User: The helical surface of bacterioferritin, a bacterial iron-storage protein, mixes charged side chains with aromatic and aliphatic ones. How can a nanobody cover the greasy parts without stranding a charge?

Target: MRGNEAIIAYLNRYLAFELTGIKQYLLHSRSAADQGFSRLAEVQLEYSREEATHAARIMDRILFLEGVPTLVDMHPVELGQDALQQLGHDQRLVTEAIALLREGIAACEQVADFVSRDFLREMLDDEERHSHWIATQLDLAAKIGRQNYLQSQV

Starting nanobody: EVQLVESGGGLVQPGGSLRLSCAASGRTDGIFIMAWFRQAPGQEREFVAGIVMRDGITLYADSVRGRFTNSRDNSKNTLYLQMNSLRAEDTAVYYCAAIVRRRIPGYPGWYYEIYWGQGTLVTVSS

Structure prediction before any mutation:
């Protein structure tokens, strides 16, 4: 099915965010695990896997619309030494993803691409939950202190 | 849904001791950390001590390490704070807190909520 060129271009822009998220959350998961924070590492690994599921669905939609998925990494990944700094980096990435998803939902509605609109809304739900999870971690760390938060994640 | 009742506050001389208690009731099965916080006049509420409920790992602010001991009874529903070698700067309202974590279906992360007790005043006369 030949798709709208603007929607295909949008899906490729968002795919770059998903690919960045896969790598960034995986890296932060392995960094946390190496430091012994197994609880934190497990959750971060699952968010990397969630982004991989999103990326696959976006690629499938692009192919169905007879577009070509691009695999260009648009954003460098920054590894901080501190798990809380890493959570802050993740919060910024998720915030940008939420904004881009809202833009994409509006674009899909303008051209009556309701199938693309619907799965972007599902991804928006997932990103909002991820953002909320990060915020609750950072709030807990503020309340009990950095060292105590990290020890609670062993 | 979690109710916390503190007791054991009072007036004590510097170098003295007090033991605070916190009884938790209601839906206590989701409690991740039970903790003590304190608030001195004109200050922000600060963390004092806590216990990770699954593992029993004790957590302490640096200002109280070695002087305060956090513990719990066999039922795990009552939290204690043994405060030794008290100083004037320990004067505060002490709050018990329960940090509860929730699971949202289809979501890999946990969400936290904090429940507070009413507080018990500790005064260390100087």
């Amino acid at each position: 099915m030949r798709g709208n060129e603007a929607i295909i271009a949008y899906l490729n822009r968002y795919l770059a965010f998903e690919l960045t998220g896969i790598k960034q959350y995986l890296l932060h998961s392995r960094s946390a695990a190496d430091q012994g924070f197994s609880r934190l590492a497990e959750v971060q690994l699952e968010y990397s896997r969630e982004e991989a599921t999103h990326a696959a669905r976006i690629m499938d939609r692009i192919l169905f619309l007879e577009g070509v998925p691009t695999l260009v990494d648009m954003h460098p990944v920054e590894l901080g030494q501190d798990a809380l700094q890493q959570l802050g980096h993740d919060q910024r990435l998720v915030t940008e993803a939420i904004a881009l998803l809202r833009e994409g939902i509006a674009a899909c509605e303008q051209v009556a691409d309701f199938v693309s609109r619907d799965f972007l809304r599902e991804m928006l739900d997932d990103e909002e939950r991820h953002s909320h999870w990060i915020a609750t971690q950072l709030d807990l760390a503020a309340k009990i202190g950095r060292q105590n938060y990290l020890q609670s994640q062993v | 849904e979690v109710q916390l009742v503190e007791s054991g506050g009072g007036l004590v001389q510097p170098g003295g001791s007090l033991r605070l208690s916190c009884a938790a009731s209601g839906r206590t099965d989701g409690i991740f950390i039970m903790a003590w916080f304190r608030q001195a006049p004109g200050q922000e509420r600060e963390f004092v001590a806590g216990i990770v409920m699954r593992d029993g790992i004790t957590l302490y602010a640096d200002s109280v390490r070695g002087r305060f001991t956090n513990s719990r009874d066999n039922s795990k529903n009552t939290l204690y704070l043994q405060m030794n070698s008290l100083r004037a700067e320990d004067t505060a309202v002490y709050y018990c807190a329960a940090i509860v974590r929730r699971r949202i279906p289809g979501y890999p992360g946990w969400y936290y909520e904090i429940y507070w007790g009413q507080g018990t005043l500790v005064t260390v006369s100087s």

Advisor: We can compare each trial with the incumbent, the best design so far. All structures and outcomes here are computed, with no assay behind them. Numbering is sequential along each chain, without an antibody scheme.

User: Binder Leu59 in CDR2 rests on target Asn148 and Gln151, and Ile99 in CDR3 on target Leu140. Is L59G/I99W predicted to bind more strongly or more weakly?

Advisor: Far more weakly, with no reliable pose. Glycine removes a side chain and tryptophan may crowd its site; either could be responsible.

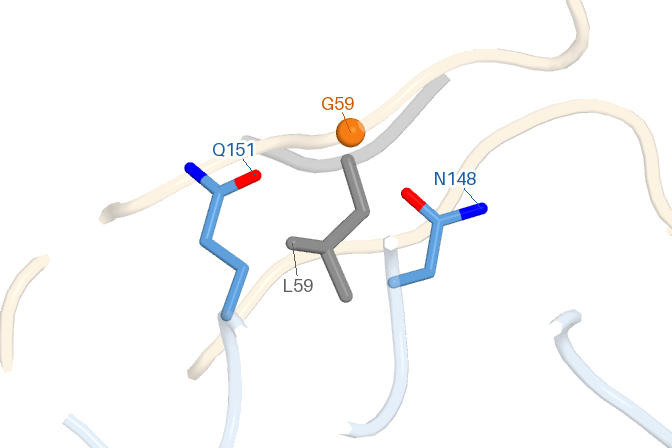
L59G near target Asn148 and Gln151, with the old side chain gray, the new residue orange and the target blue. Throughout, dashed lines are the polar contacts of just the one model drawn; only those that persist from model to model count as bonds in the text.

User: In CDR3, Pro108 meets target Glu46 and Tyr47, and Ile114 meets target Lys143. Would dropping P108M/I114Y mean missing a better binder?

Advisor: No, predicted binding declines sharply. The pose is uncertain, so contacts cannot explain why.

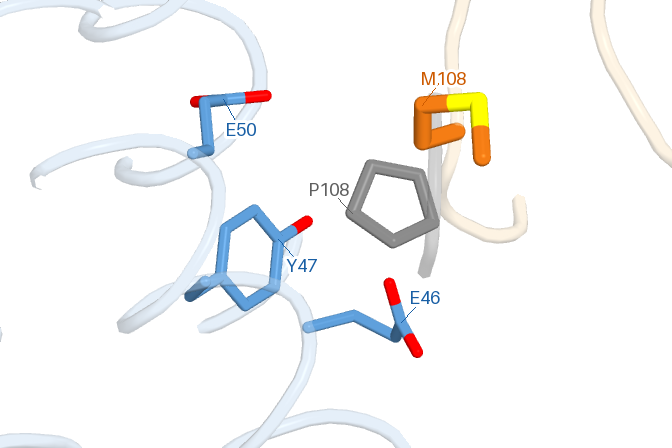
P108M overlaid near target Glu46, Tyr47 and Glu50.

User: Ile33 in CDR1 grazes target Ile144 and Ser152, while Trp110 in CDR3 makes a backbone hydrogen bond with target Trp133. Should I33T/W110H be avoided?

Advisor: Yes, predicted binding drops steeply, and no dependable pose emerges. Both mutations give up nonpolar surface, which may matter.

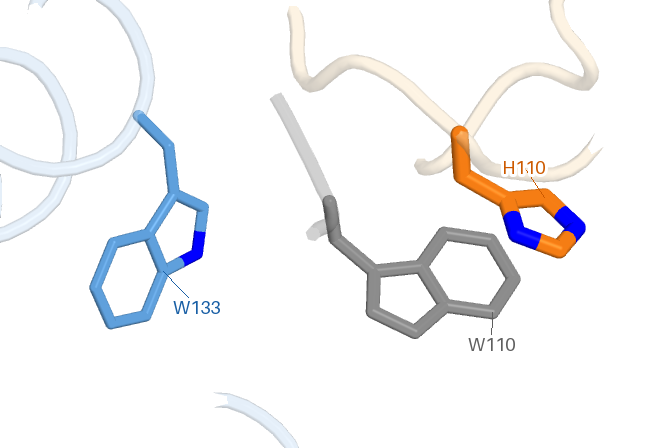
W110H overlaid near target Trp133.

User: Phe32 in CDR1 touches target Ser152, and Arg54 in CDR2 lies against target Arg39, a like charge. Is F32W/R54D stronger or weaker?

Advisor: Weaker, by prediction. Trp32 adds target Leu140 and Asp54 forms a salt bridge with Arg39, so the contacts don't explain the loss.

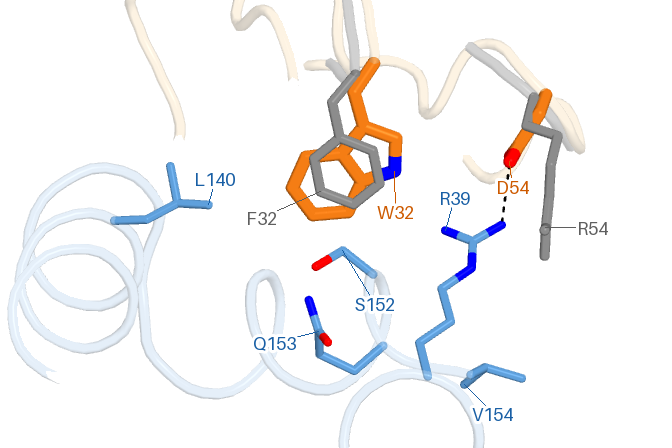
F32W/R54D near target Arg39, Leu140 and Ser152.

User: L59N/Y111R changes the leucine on target Asn148 and Gln151, plus a CDR3 tyrosine that touches target His132 and Trp133 and hydrogen-bonds to Arg129's backbone. Would skipping it cost me a better binder?

Advisor: No, expected binding falls greatly, without a trustworthy pose. Lost packing, or a positive charge near Arg129, might contribute.

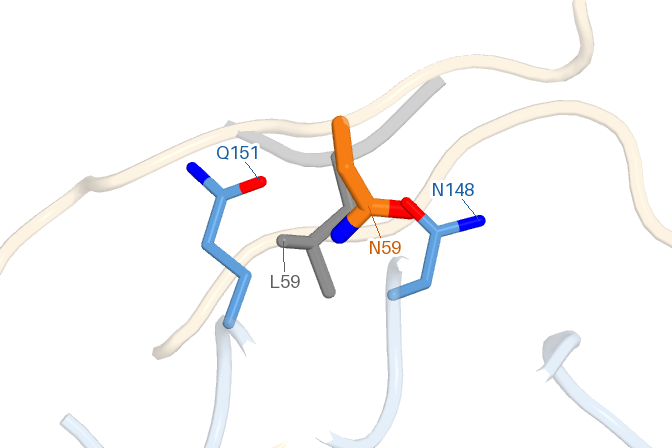
L59N overlaid near target Asn148 and Gln151.

User: Phe32 touches target Ser152, and Gly109 in CDR3 only brushes target Val43 and Trp133. Should F32H/G109D be avoided?

Advisor: No, it boosts predicted binding and becomes the incumbent. His32 keeps Ser152. Asp109 forms a salt bridge with target Arg129, hydrogen-bonds to Tyr47 and lies against Trp133. Binder Trp110 gains packing, though Tyr111 loses its hydrogen bond. A carboxylate with two partners plausibly helps, but neither mutation is tested alone.

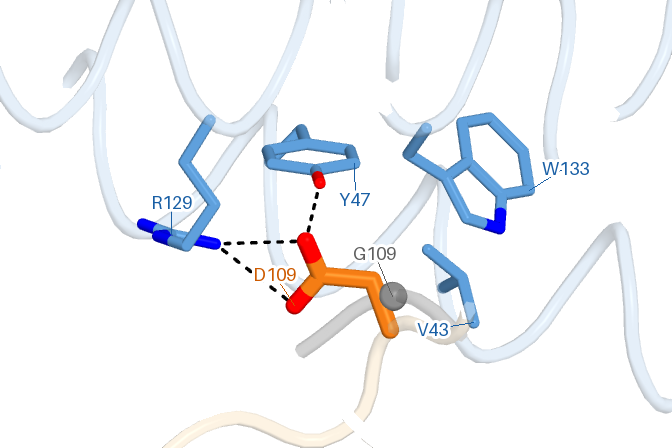
G109D among target Val43, Tyr47, Arg129 and Trp133.

User: His32 touches target Ser152, Ile57 in CDR2 meets target Gln151, and Leu59 meets Asn148 and Gln151. Is H32W/I57Q/L59Q stronger or weaker?

Advisor: Predicted to be much weaker, with no settled pose. Those target amides may prefer nonpolar neighbors to more amides.

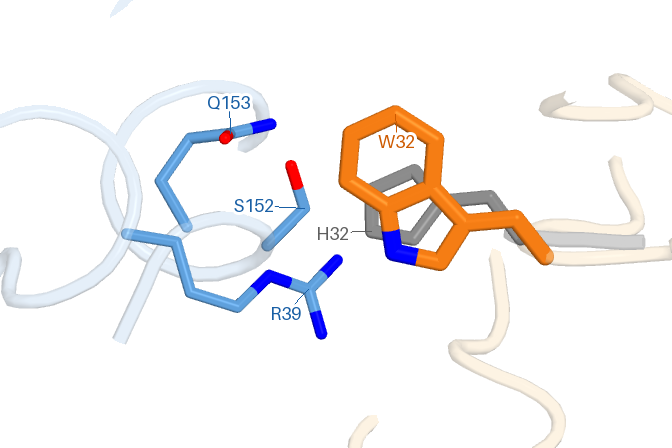
H32W overlaid near target Arg39, Ser152 and Gln153.

User: In CDR3, Tyr107 leans on target Arg129, Pro108 on Glu46 and Ile114 on Lys143. I'm tempted to drop Y107H/P108I/I114Y. Would I miss a better binder?

Advisor: Yes, keep it; predicted binding improves, making it the incumbent. His107 hydrogen-bonds to Arg129, Ile108 spreads over target Glu42, Val43 and Glu46, and Tyr114 adds target Leu140 and a hydrogen bond to Asp139. Broader packing and paired polar groups probably help together. I114Y also appeared in a losing pair, so context matters.

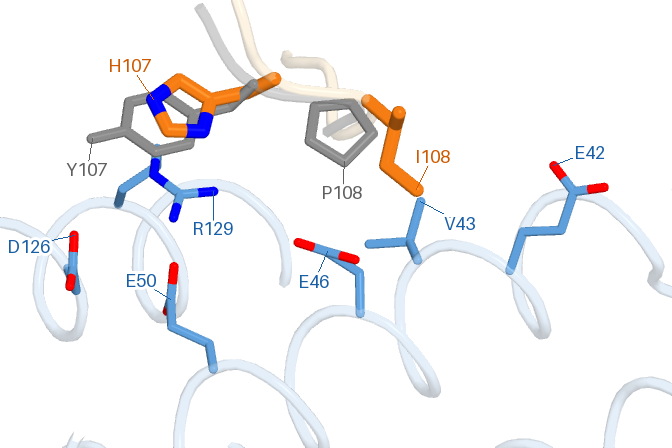
Y107H/P108I near target Glu42, Val43, Glu46 and Arg129.

User: Tyr111 now touches target His132 and Thr136; Tyr112 covers target Thr136 and Leu140 and hydrogen-bonds to Gln153. Should Y111F/Y112L be avoided?

Advisor: Yes, modelled binding drops. Phe111 retains only His132, Leu112 cannot make the hydrogen bond, and binder Trp110 loses target Leu40. The hydroxyls may help seat the loop.

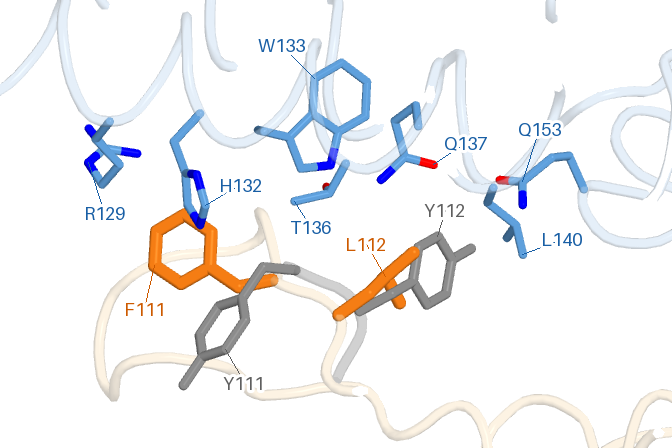
Y111F/Y112L near target His132, Thr136, Leu140 and Gln153.

User: I33A/Y112F changes that same Tyr112 and an isoleucine skimming target Leu140, Ile144 and Ser152. Stronger or weaker?

Advisor: Weaker in the prediction. Ala33 makes no lasting contact. Phe112 covers target Thr136, Gln137 and Leu140 but lacks the Gln153 bond, again suggesting a role for the hydroxyl, although I33A could contribute.

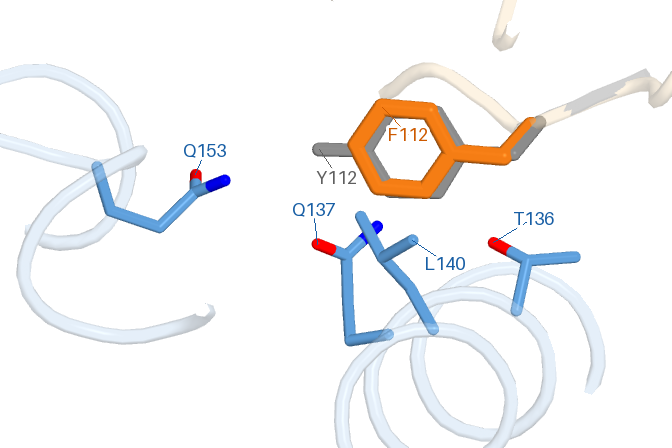
Y112F near target Thr136, Gln137, Leu140 and Gln153.

User: His32 touches target Ser152 and now hydrogen-bonds to Gln153, beside the lightly engaged Ile33. Would discarding H32E/I33W lose a better binder?

Advisor: No, predicted binding is far poorer. Glu32 forms a salt bridge with target Arg39 and Trp33 meets Ile144, but the pose shifts, costing contacts with target Ser152, Asn148 and Arg129. Tryptophan may be too bulky here.

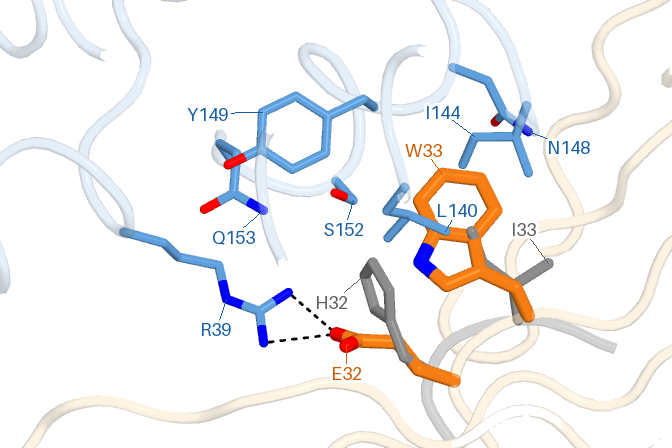
H32E/I33W near target Arg39, Ile144, Ser152 and Gln153.

User: Should L59R/Y111W be avoided? Leu59 sits on target Asn148 and Gln151, and Tyr111 on His132 and Thr136.

Advisor: Yes, computed binding plunges. The nanobody docks differently, with Arg59 pairing with target Glu109 near Arg117, and Trp111 lacking stable contacts. The original site may not accommodate these larger residues.

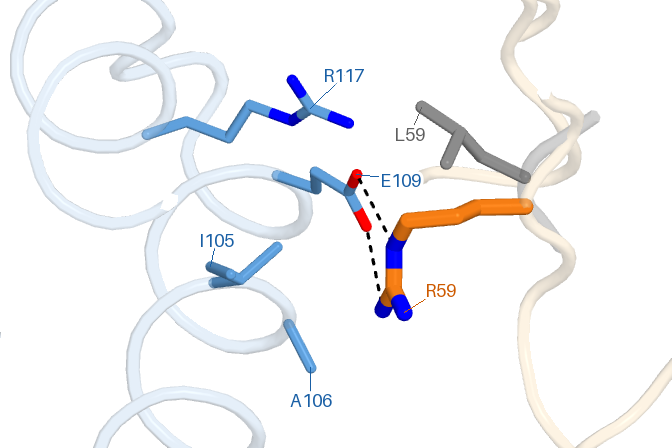
L59R superimposed near target Ile105, Glu109 and Arg117.

User: His32 contacts target Ser152 and Gln153, and Ile108 covers Glu42, Val43 and Glu46. Arg54 touches target Arg39 and now hydrogen-bonds to Val154's backbone. Is H32F/R54S/I108P stronger or weaker?

Advisor: Much weaker, as modelled. Phe32 lands on target Phe114 and Asp118, Ser54 and Pro108 disengage, and binder Trp110 loses packing. Undoing two adopted mutations while shortening Arg54 probably removes too much support.

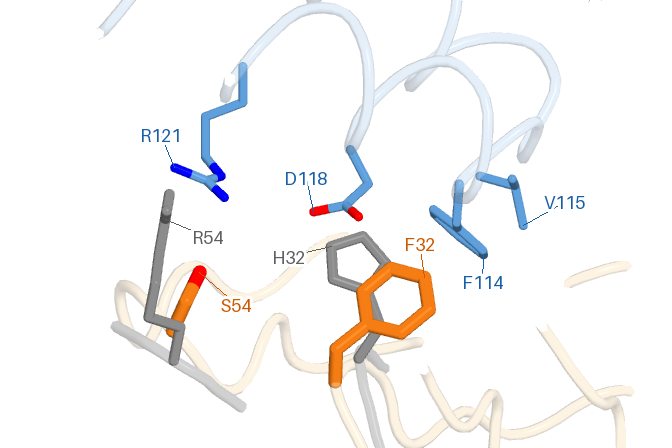
H32F/R54S superimposed near target Phe114 and Asp118.

User: R54V/W110L changes that arginine and the tryptophan nestled among target Arg39, Leu40, Val43, Trp133 and Gln137. Would dropping it forfeit a better binder?

Advisor: No, predicted binding declines. Both replacements make only glancing contacts, and binder Ile108 loses target Glu42 and Val43. Binder Asp55 gains a salt bridge to Arg39, apparently too little compensation. Leucine probably underfills the tryptophan's space.

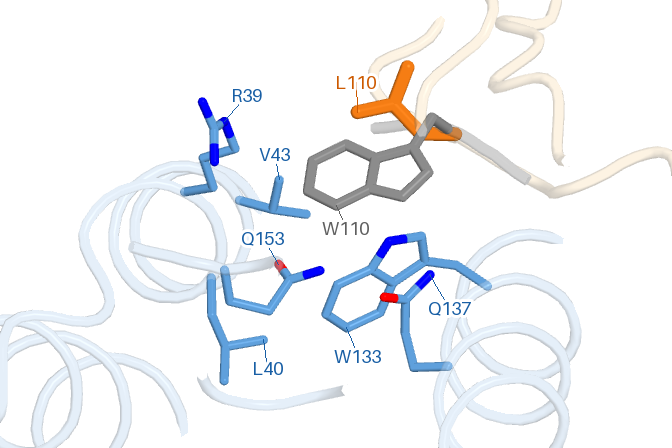
W110L among target Arg39, Leu40, Val43, Trp133 and Gln137.

User: Leu59 meets target Asn148 and Gln151; Tyr112 meets Thr136, Leu140 and Gln153. Should L59W/Y112I be avoided?

Advisor: Yes, expected binding falls heavily. Trp59 adds target Ile144, Ser152 and a hydrogen bond to Gln151, but Ile112 keeps only Thr136, and binder Tyr60 loses its backbone bond to Asn148. Local gains seem to come at the neighbors' expense.

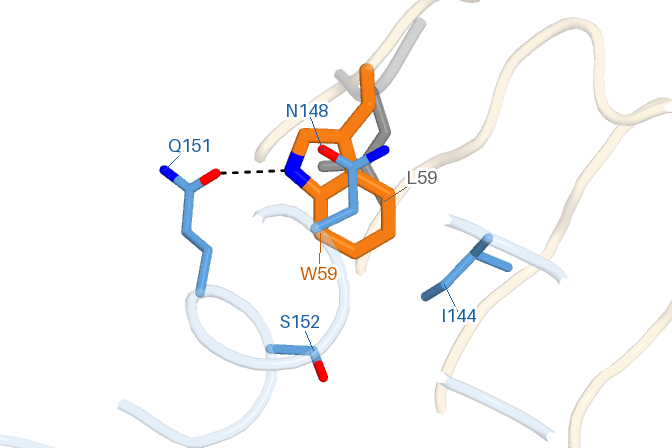
L59W near target Ile144, Asn148, Gln151 and Ser152.

User: Arg54 contacts target Arg39 and Val154, Leu59 contacts Asn148 and Gln151, and Tyr114 contacts Asp139, Leu140 and Lys143. Is R54P/L59Y/Y114F stronger or weaker?

Advisor: Far weaker by prediction, with no credible pose. Proline could distort CDR2, and phenylalanine cannot hydrogen-bond to Asp139, but the cause is unresolved.

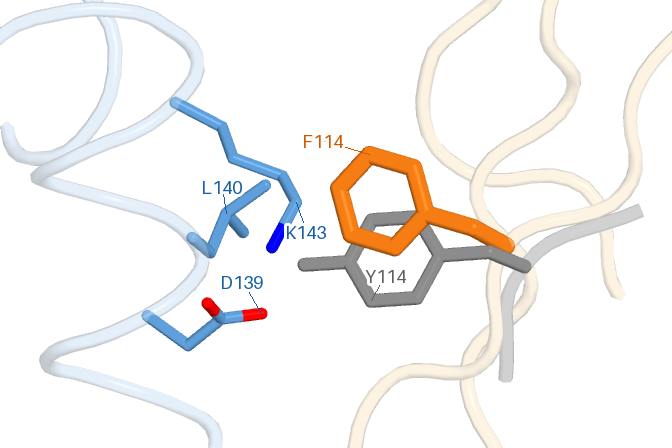
Y114F near target Asp139, Leu140 and Lys143.

User: Which design is best overall?

Advisor: The one carrying F32H/Y107H/P108I/G109D/I114Y. Its predicted binding is far better than the start's, with a confidently modelled interface.

Final nanobody: EVQLVESGGGLVQPGGSLRLSCAASGRTDGIHIMAWFRQAPGQEREFVAGIVMRDGITLYADSVRGRFTNSRDNSKNTLYLQMNSLRAEDTAVYYCAAIVRRRIPGHIDWYYEYYWGQGTLVTVSS

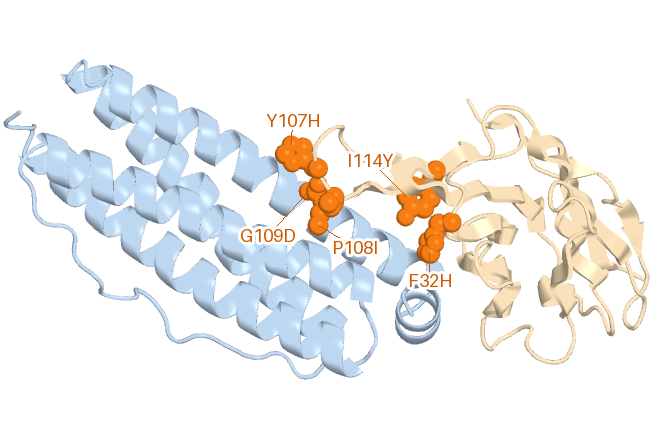
The final complex, with the target pale blue, the binder pale orange and changed side chains as orange spheres.

User: What does this target want from a binder?

Advisor: The predictions favor a CDR3 that combines packing with paired polar groups: histidine at 107 and aspartate at 109 for target Arg129, isoleucine at 108 over Val43, and tryptophan at 110 between Leu40 and Trp133. They favor tyrosines at 111, 112 and 114 along target His132 to Lys143, the latter two bonding to Gln153 and Asp139. Near the target's C-terminus, they favor binder His32, Ile33, Arg54 and Leu59.

They disfavor shrinking Trp110, removing those hydroxyls, or giving up Arg54 or His32 for a salt bridge to target Arg39. Every variant replacing Leu59 fares far worse. Since mutations always come in groups, these preferences remain inferences.